User: How does the starting minibinder sit on its target, a YbhB/YbcL family Raf kinase inhibitor-like protein?

Target sequence: MKLMSKNFADKGSIPSEFTCDGKNVSPHLVWENVPEGTKSFALTVTDPDAVGGWNHWLLYDIPKNVKEIEKNRKPAEALEVENDFGKKVYGGPCPPSGTHRYFFTVYALDVEHLEGVNKRNFLDRVEEHTIEKAEIIGLYKRRR

Starting design: QNLSIRERIEKLLEFIYKQISDYSEEMQRIYVEHAGKALQELYEKTGDFKKVENYLIERFGEDGEEAVEELERELQ

A model of the two together, with the target as the first chain:
Amino acid sequence: MKLMSKNFADKGSIPSEFTCDGKNVSPHLVWENVPEGTKSFALTVTDPDAVGGWNHWLLYDIPKNVKEIEKNRKPAEALEVENDFGKKVYGGPCPPSGTHRYFFTVYALDVEHLEGVNKRNFLDRVEEHTIEKAEIIGLYKRRR
Amino acid sequence: QNLSIRERIEKLLEFIYKQISDYSEEMQRIYVEHAGKALQELYEKTGDFKKVENYLIERFGEDGEEAVEELERELQ
């Protein structure tokens, strides 16, 4: 499985449009080479370089026929979990200092729906059902 | 003064983020609260506030050291 974006390259810089310094909208994402047995997808945007880590976007129940998320969109049937900004929507990079790594990860899941998920259990529940995952890393540094 | 463990953690983080970032007061509060929860969990697992202080010093260098010194002055 492979994940890509039209808006940034793996290990490349995230444009300010997708960050707190711009429009703060979600970037385009597309994935391919989906493993056999996939019944749904989850998608996360996370920053391990923040103290305590930082969840920027948590999606699940993405239908198995969906392989692309358009800029500033969410698949209609997908559900969101509250991120670390306290919101159920994408929140872009906003590091306090330095360059942070932002992991965009898609997970191919062996279930059609995740039941009983919340902010605390989400990542563990996704991992329990993951057949395969793919990631790209975006870099962002606020100008100071 | 007697500050709770959480209050001590948050004072360290407030000092650090004020020095290293240009966050608005609202954004700083969100980041301090989130990091504070994580560091309180570190304290609860270890029982040792020095591990929290050392984590911040390793991560933030001089800014971490200054925060620890400032907290010590406030506790006297």
């Amino acid at each position: 499985m492979k994940l890509m974006s039209k808006n940034f390259a793996d290990k490349g810089s995230i444009p300010s449009e997708f960050t707190c310094d711009g429009k703060n909208v979600s970037p385009h994402l597309v994935w391919e080479n989906v493993p056999e047995g996939t019944k749904s997808f989850a998608l996360t945007v996370t920053d391990p370089d923040a103290v305590g880590g930082w969840n920027h976007w948590l999606l699940y129940d993405i239908p198995k026929n969906v392989k692309e998320i358009e800029k500033n969109r969410k698949p209609a049937e997908a559900l969101e979990v509250e991120n670390d900004f306290g919101k159920k929507v994408y929140g872009g990079p906003c590091p306090p200092s330095g360059t942070h790594r932002y992991f965009f990860t898609v997970y191919a899941l062996d279930v059609e729906h995740l039941e009983g998920v919340n902010k605390r259990n989400f990542l563990d529940r996704v991992e329990e059902h993951t057949i395969e995952k793919a990631e790209i890393i975006g870099l962002y540094k606020r100008r100071r | 003064q007697n500050l709770s463990i959480r209050e001590r953690i948050e004072k360290l983080l407030e000092f650090i983020y004020k020095q290293i970032s240009d966050y608005s007061e609202e954004m700083q509060r969100i980041y301090v609260e989130h990091a504070g929860k994580a560091l309180q969990e570190l304290y609860e697992k270890t029982g040792d506030f020095k591990k929290v202080e050392n984590y911040l010093i390793e991560r933030f260098g001089e800014d971490g050291e200054e925060a620890v010194e400032e907290l010590e002055r406030e506790l006297q």

Reply: The binder's Y17, I20, S21 and Y23, from helix 1 and the following loop, gather around target P96, while its D22 forms a salt bridge with target R142. Helix 2 covers the target's strand residue W54 with I30, Y31 and H34, and helices 2 and 3 surround V51 in a target loop. All structures and binding effects here are a model's predictions, not measurements.

User: Does the I20E, I30W variant enhance binding?

Reply: No, predicted binding drops. At the end of helix 1, E20 gains a hydrogen bond to the backbone of target G98 but leaves target P96. In helix 2, the bulky W30 only grazes target W54, and D22's salt bridge disappears. Either replacement could be responsible.

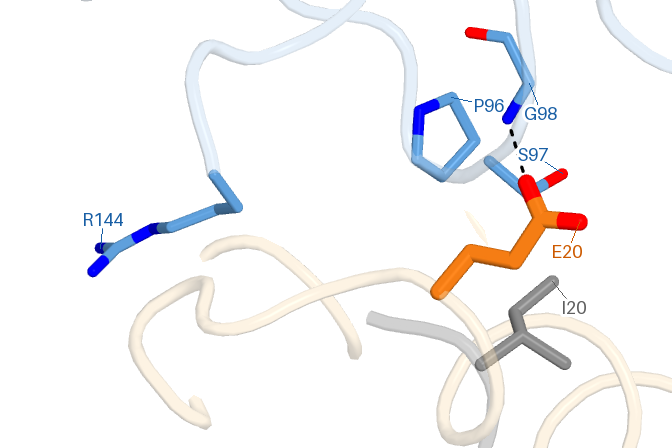
I20E beside target P96, S97, G98 and R144, with the old side chain gray, the new one orange and the target blue. The close-ups each come from a single predicted structure, whose polar contacts are dashed; some don't hold up in repeat predictions, and the text doesn't count them.

User: Is I20A with Y23M an upgrade?

Reply: No, a predicted downgrade. The short A20 keeps target S97 but loses P96. M23 still touches that proline, but lacks the hydroxyl group of tyrosine, and the hydrogen bond to the backbone of target C94 goes. D22's salt bridge goes too.

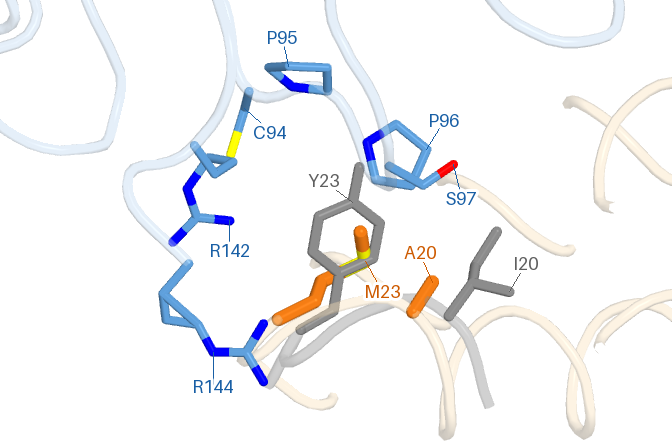
Y23M and I20A near target C94, P95, P96 and S97.

User: Were the binder to carry S21G, how would it fare?

Reply: Likely far worse than the best design so far, still the starting one. S21 rests against target P96, whereas glycine makes no lasting contact. Neighbouring D22 and Y23 lose their salt bridge and hydrogen bond, suggesting that glycine loosens the binder's loop.

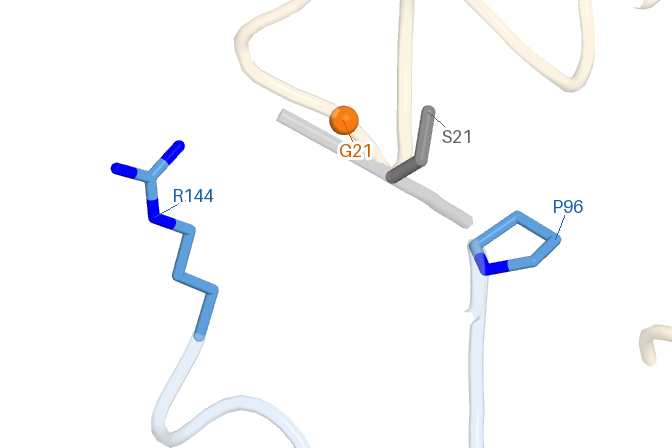
S21G with target P96 and R144.

User: Does I20V with Q40M enhance binding?

Reply: Yes, in the prediction, and both are carried forward. V20 keeps isoleucine's branched, nonpolar character and its contacts with target P96 and S97. Position 40, in helix 2, has no stable target contact before or after, so the contacts don't explain the gain.

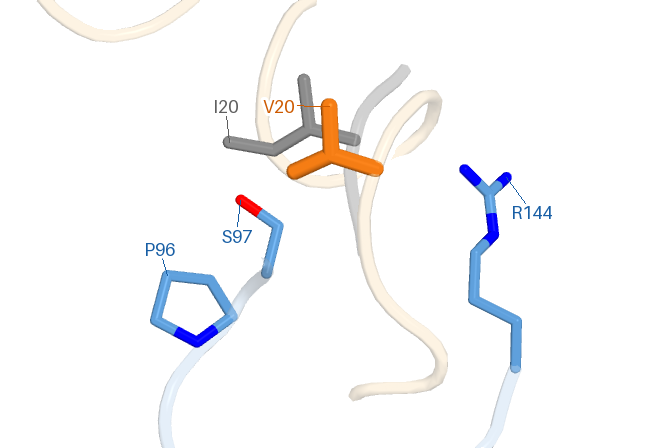
I20V with target P96, S97 and R144.

User: Is Q19M with S21G an upgrade?

Reply: No, it is computed to be a downgrade. Position 19, in helix 1, loses a backbone hydrogen bond to target R144, and G21 again leaves target P96. The binder's Y23 also loses target P95.

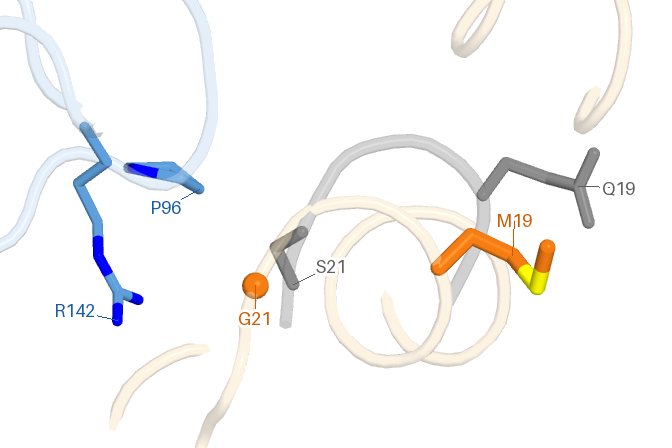
S21G and Q19M with target P96 and R142.

User: How would a candidate with M27Q and A35Q fare?

Reply: Likely far worse than the best design so far. Both put polar side chains into helix 2. Q27 gives up methionine's contact with the aromatic ring of target F85, though Q35 stays on target V51 and adds a hydrogen bond to its backbone. The binder's D22 also comes near target D21, a like charge.

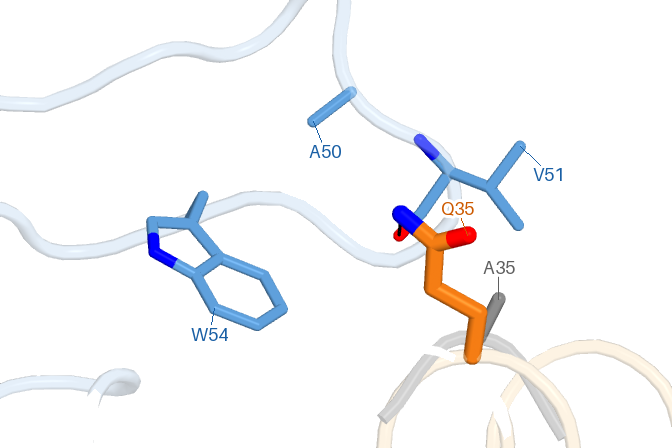
A35Q with target A50, V51 and W54.

User: Does S21G alone enhance binding, now that V20 and M40 are present?

Reply: No, it sharply reduces predicted binding. Position 21 loses target P96, and the binder's Y23 loses target P95. The loop seems to tolerate glycine poorly in this background too.

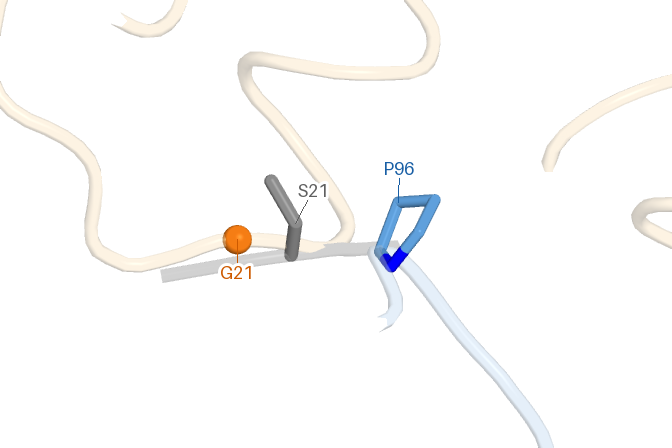
S21G beside target P96.

User: Is Y17M an upgrade?

Reply: Yes, a predicted upgrade, and it is kept. This helix 1 position touches target P96 with either side chain. The binder's M27 now reaches target W54 and its Y31 reaches P96, although hydrogen bonds to the backbone of target C94 and G52 are lost. Flexible methionine may let helix 2 settle more snugly.

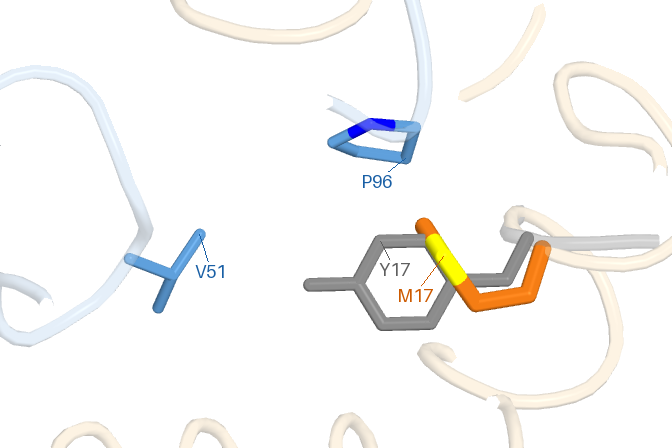
Y17M with target V51 and P96.

User: How would the binder fare with Q19M and E41K?

Reply: Likely on par with the best design so far, so neither is adopted here. Neither position holds a target contact before or after, which may be why even a charge reversal in helix 2 goes unnoticed.

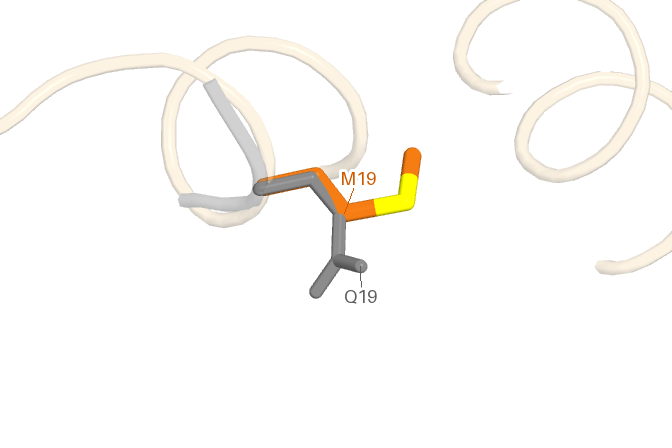
Q19M, with no target residue near enough to draw.

User: Does the V20Y, A35V variant enhance binding?

Reply: No, modelled binding falls steeply. Y20 keeps target P96 and S97 and adds a hydrogen bond to the serine, and V35 still touches target V51. However, the binder's M17 and S21 both come off P96, perhaps displaced by the extra bulk.

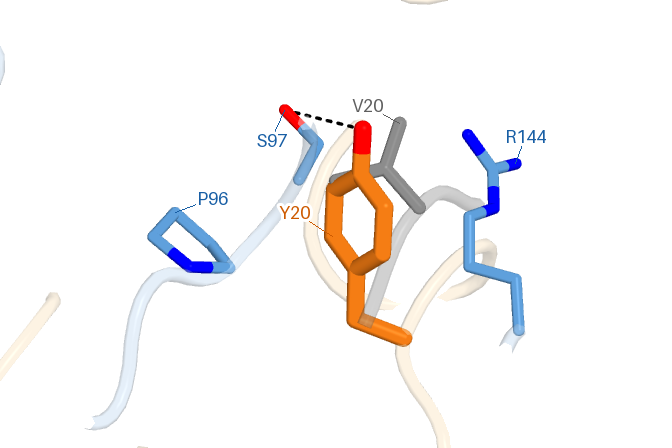
V20Y with target P96, S97 and R144.

User: Is Y23R with Y55Q an upgrade?

Reply: No, a large predicted downgrade. Y23 lies against target C94, P95 and P96 and hydrogen-bonds to the C94 backbone. Arginine trades all that for a salt bridge with target D21, while approaching the positive target R143. In helix 3, Q55 hardly reaches target V51, which tyrosine covered. Two aromatic contacts go together, so the blame cannot be divided.

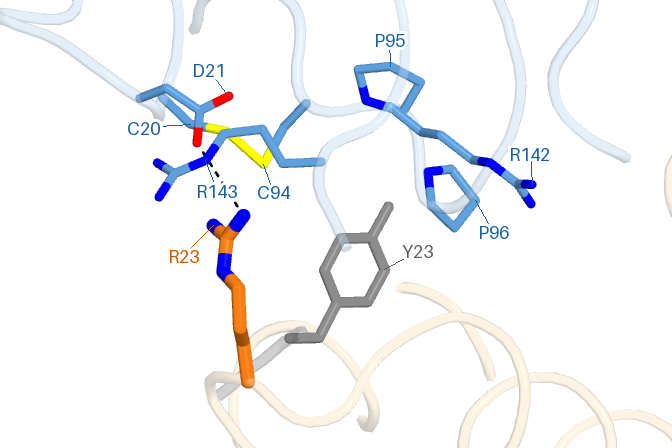
Y23R with target D21, C94, P95, P96 and R143.

User: Were the binder to carry Y23G and H34N, how would it fare?

Reply: Likely far worse, and the model cannot place it reliably on the target. The replacements remove Y23's ring and the histidine that touches target W54 and D84 and hydrogen-bonds to the G53 backbone. Disturbing two anchors at once is a plausible cause.

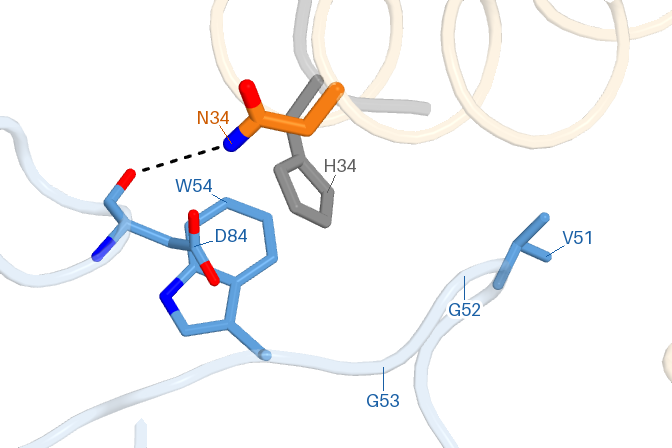
H34N with target V51, G52, G53, W54 and D84.

User: Does A35M with Y55F enhance binding?

Reply: No, expected binding is much weaker. Both positions still touch target V51, and only the contact between binder D22 and target R144 is lost, so the contacts explain little. Crowding at 35 would fit all three larger residues tried there, but none comes alone, and the missing hydroxyl at 55 could also matter.

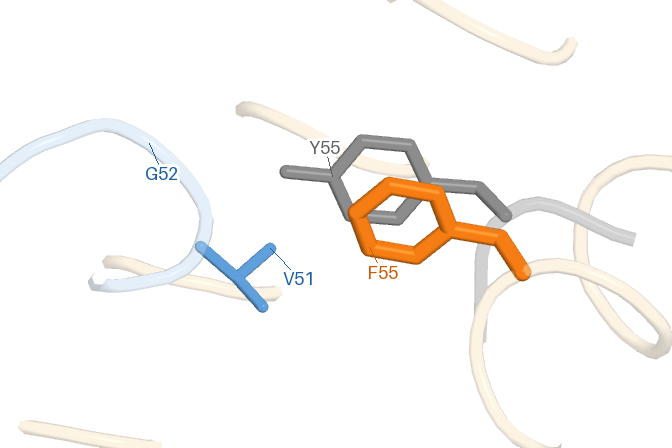
Y55F with target V51 and G52.

User: Is Q19M with G64A an upgrade?

Reply: Yes, a computed upgrade, and both are kept. M19 merely brushes target P96, S97 and R144, and A64, in helix 4, makes no stable contact. The binder's H34 and Y55 gain hydrogen bonds to the backbone of target V51 and G52, and its A38 meets V51. Meanwhile its M17 and S21 leave target P96, and its V20 leaves S97. Alanine may steady the helix better than glycine, but G64A is never tried alone.

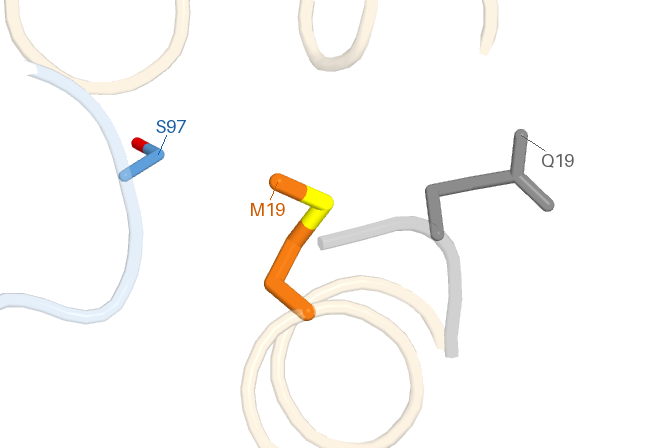
Q19M near target S97, with the old binder laid onto the new pose.

User: How would R59F with F60M fare?

Reply: Likely far worse than the best design so far. In helix 3, R59 hydrogen-bonds to the backbone of target P48 and D49. Phenylalanine's side chain cannot do that, and simply leans on D49 and A50. F60 spans target V51, P96 and S97, whereas methionine retains only V51.

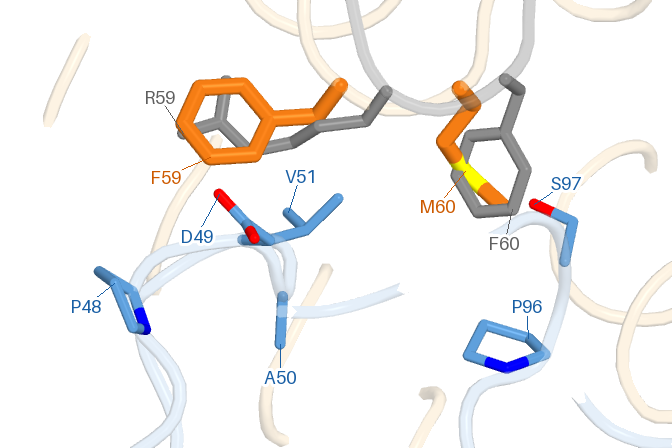
R59F and F60M with target P48, D49, A50, V51, P96 and S97.

User: Does the Y23W, F60Y variant enhance binding?

Reply: No, predicted binding is greatly reduced. W23 touches target C94 but loses the hydrogen bond and P96. Y60 keeps target V51 and P96 but loses S97, and the binder's R59 drops its bond to target P48. Aromatic character alone does not seem to be enough.

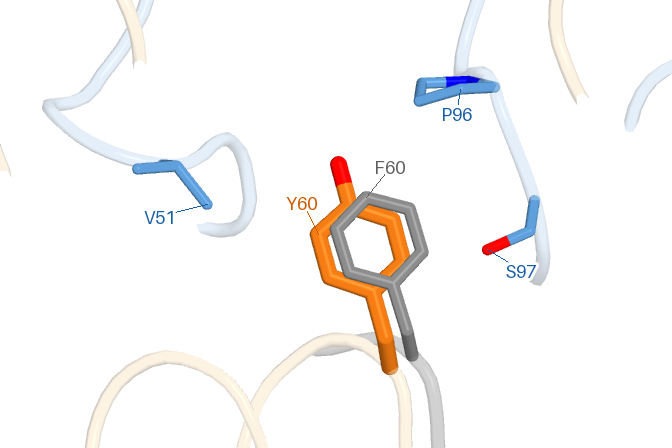
F60Y with target V51, P96 and S97.

User: Which design is best overall?

Reply: The one carrying Y17M, Q19M, I20V, Q40M and G64A. It is predicted to bind far better than the start, with a confidently modelled interface.

Final design: QNLSIRERIEKLLEFIMKMVSDYSEEMQRIYVEHAGKALMELYEKTGDFKKVENYLIERFGEDAEEAVEELERELQ

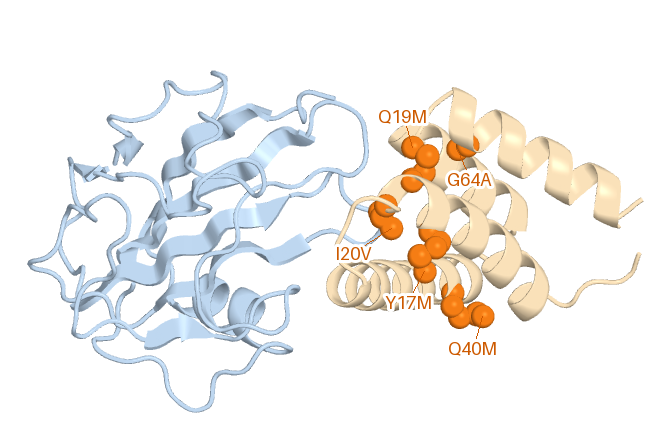
The final complex, with the target pale blue, the binder pale orange and the side chains that differ from the start as orange spheres.

User: What does this target want from a binder?

Reply: The predictions favor nonpolar cover for target V51, W54 and P96, with hydrogen bonds to the nearby loop backbone. Around P96, they favor a modest branched residue at binder position 20, tyrosine at 23, and phenylalanine at 60, which also reaches V51. Methionine is preferred to tyrosine at 17, and D22 supplies a negative charge for target R142 and R144.

Target W54 is covered by the binder's M27, I30, Y31 and H34. Around target V51, the favored set is small alanines at 35 and 38, leucine at 39, and tyrosine at 55 and arginine at 59 to bond with the backbone.

The clearest thing to avoid is glycine at 21. Paired replacements also argue, less directly, against bulk at 20, 30 or 35, glutamine at 27, and replacing Y23, H34, Y55, R59 or F60. A new hydrogen bond or salt bridge is not predicted to help when nonpolar packing is lost along with it.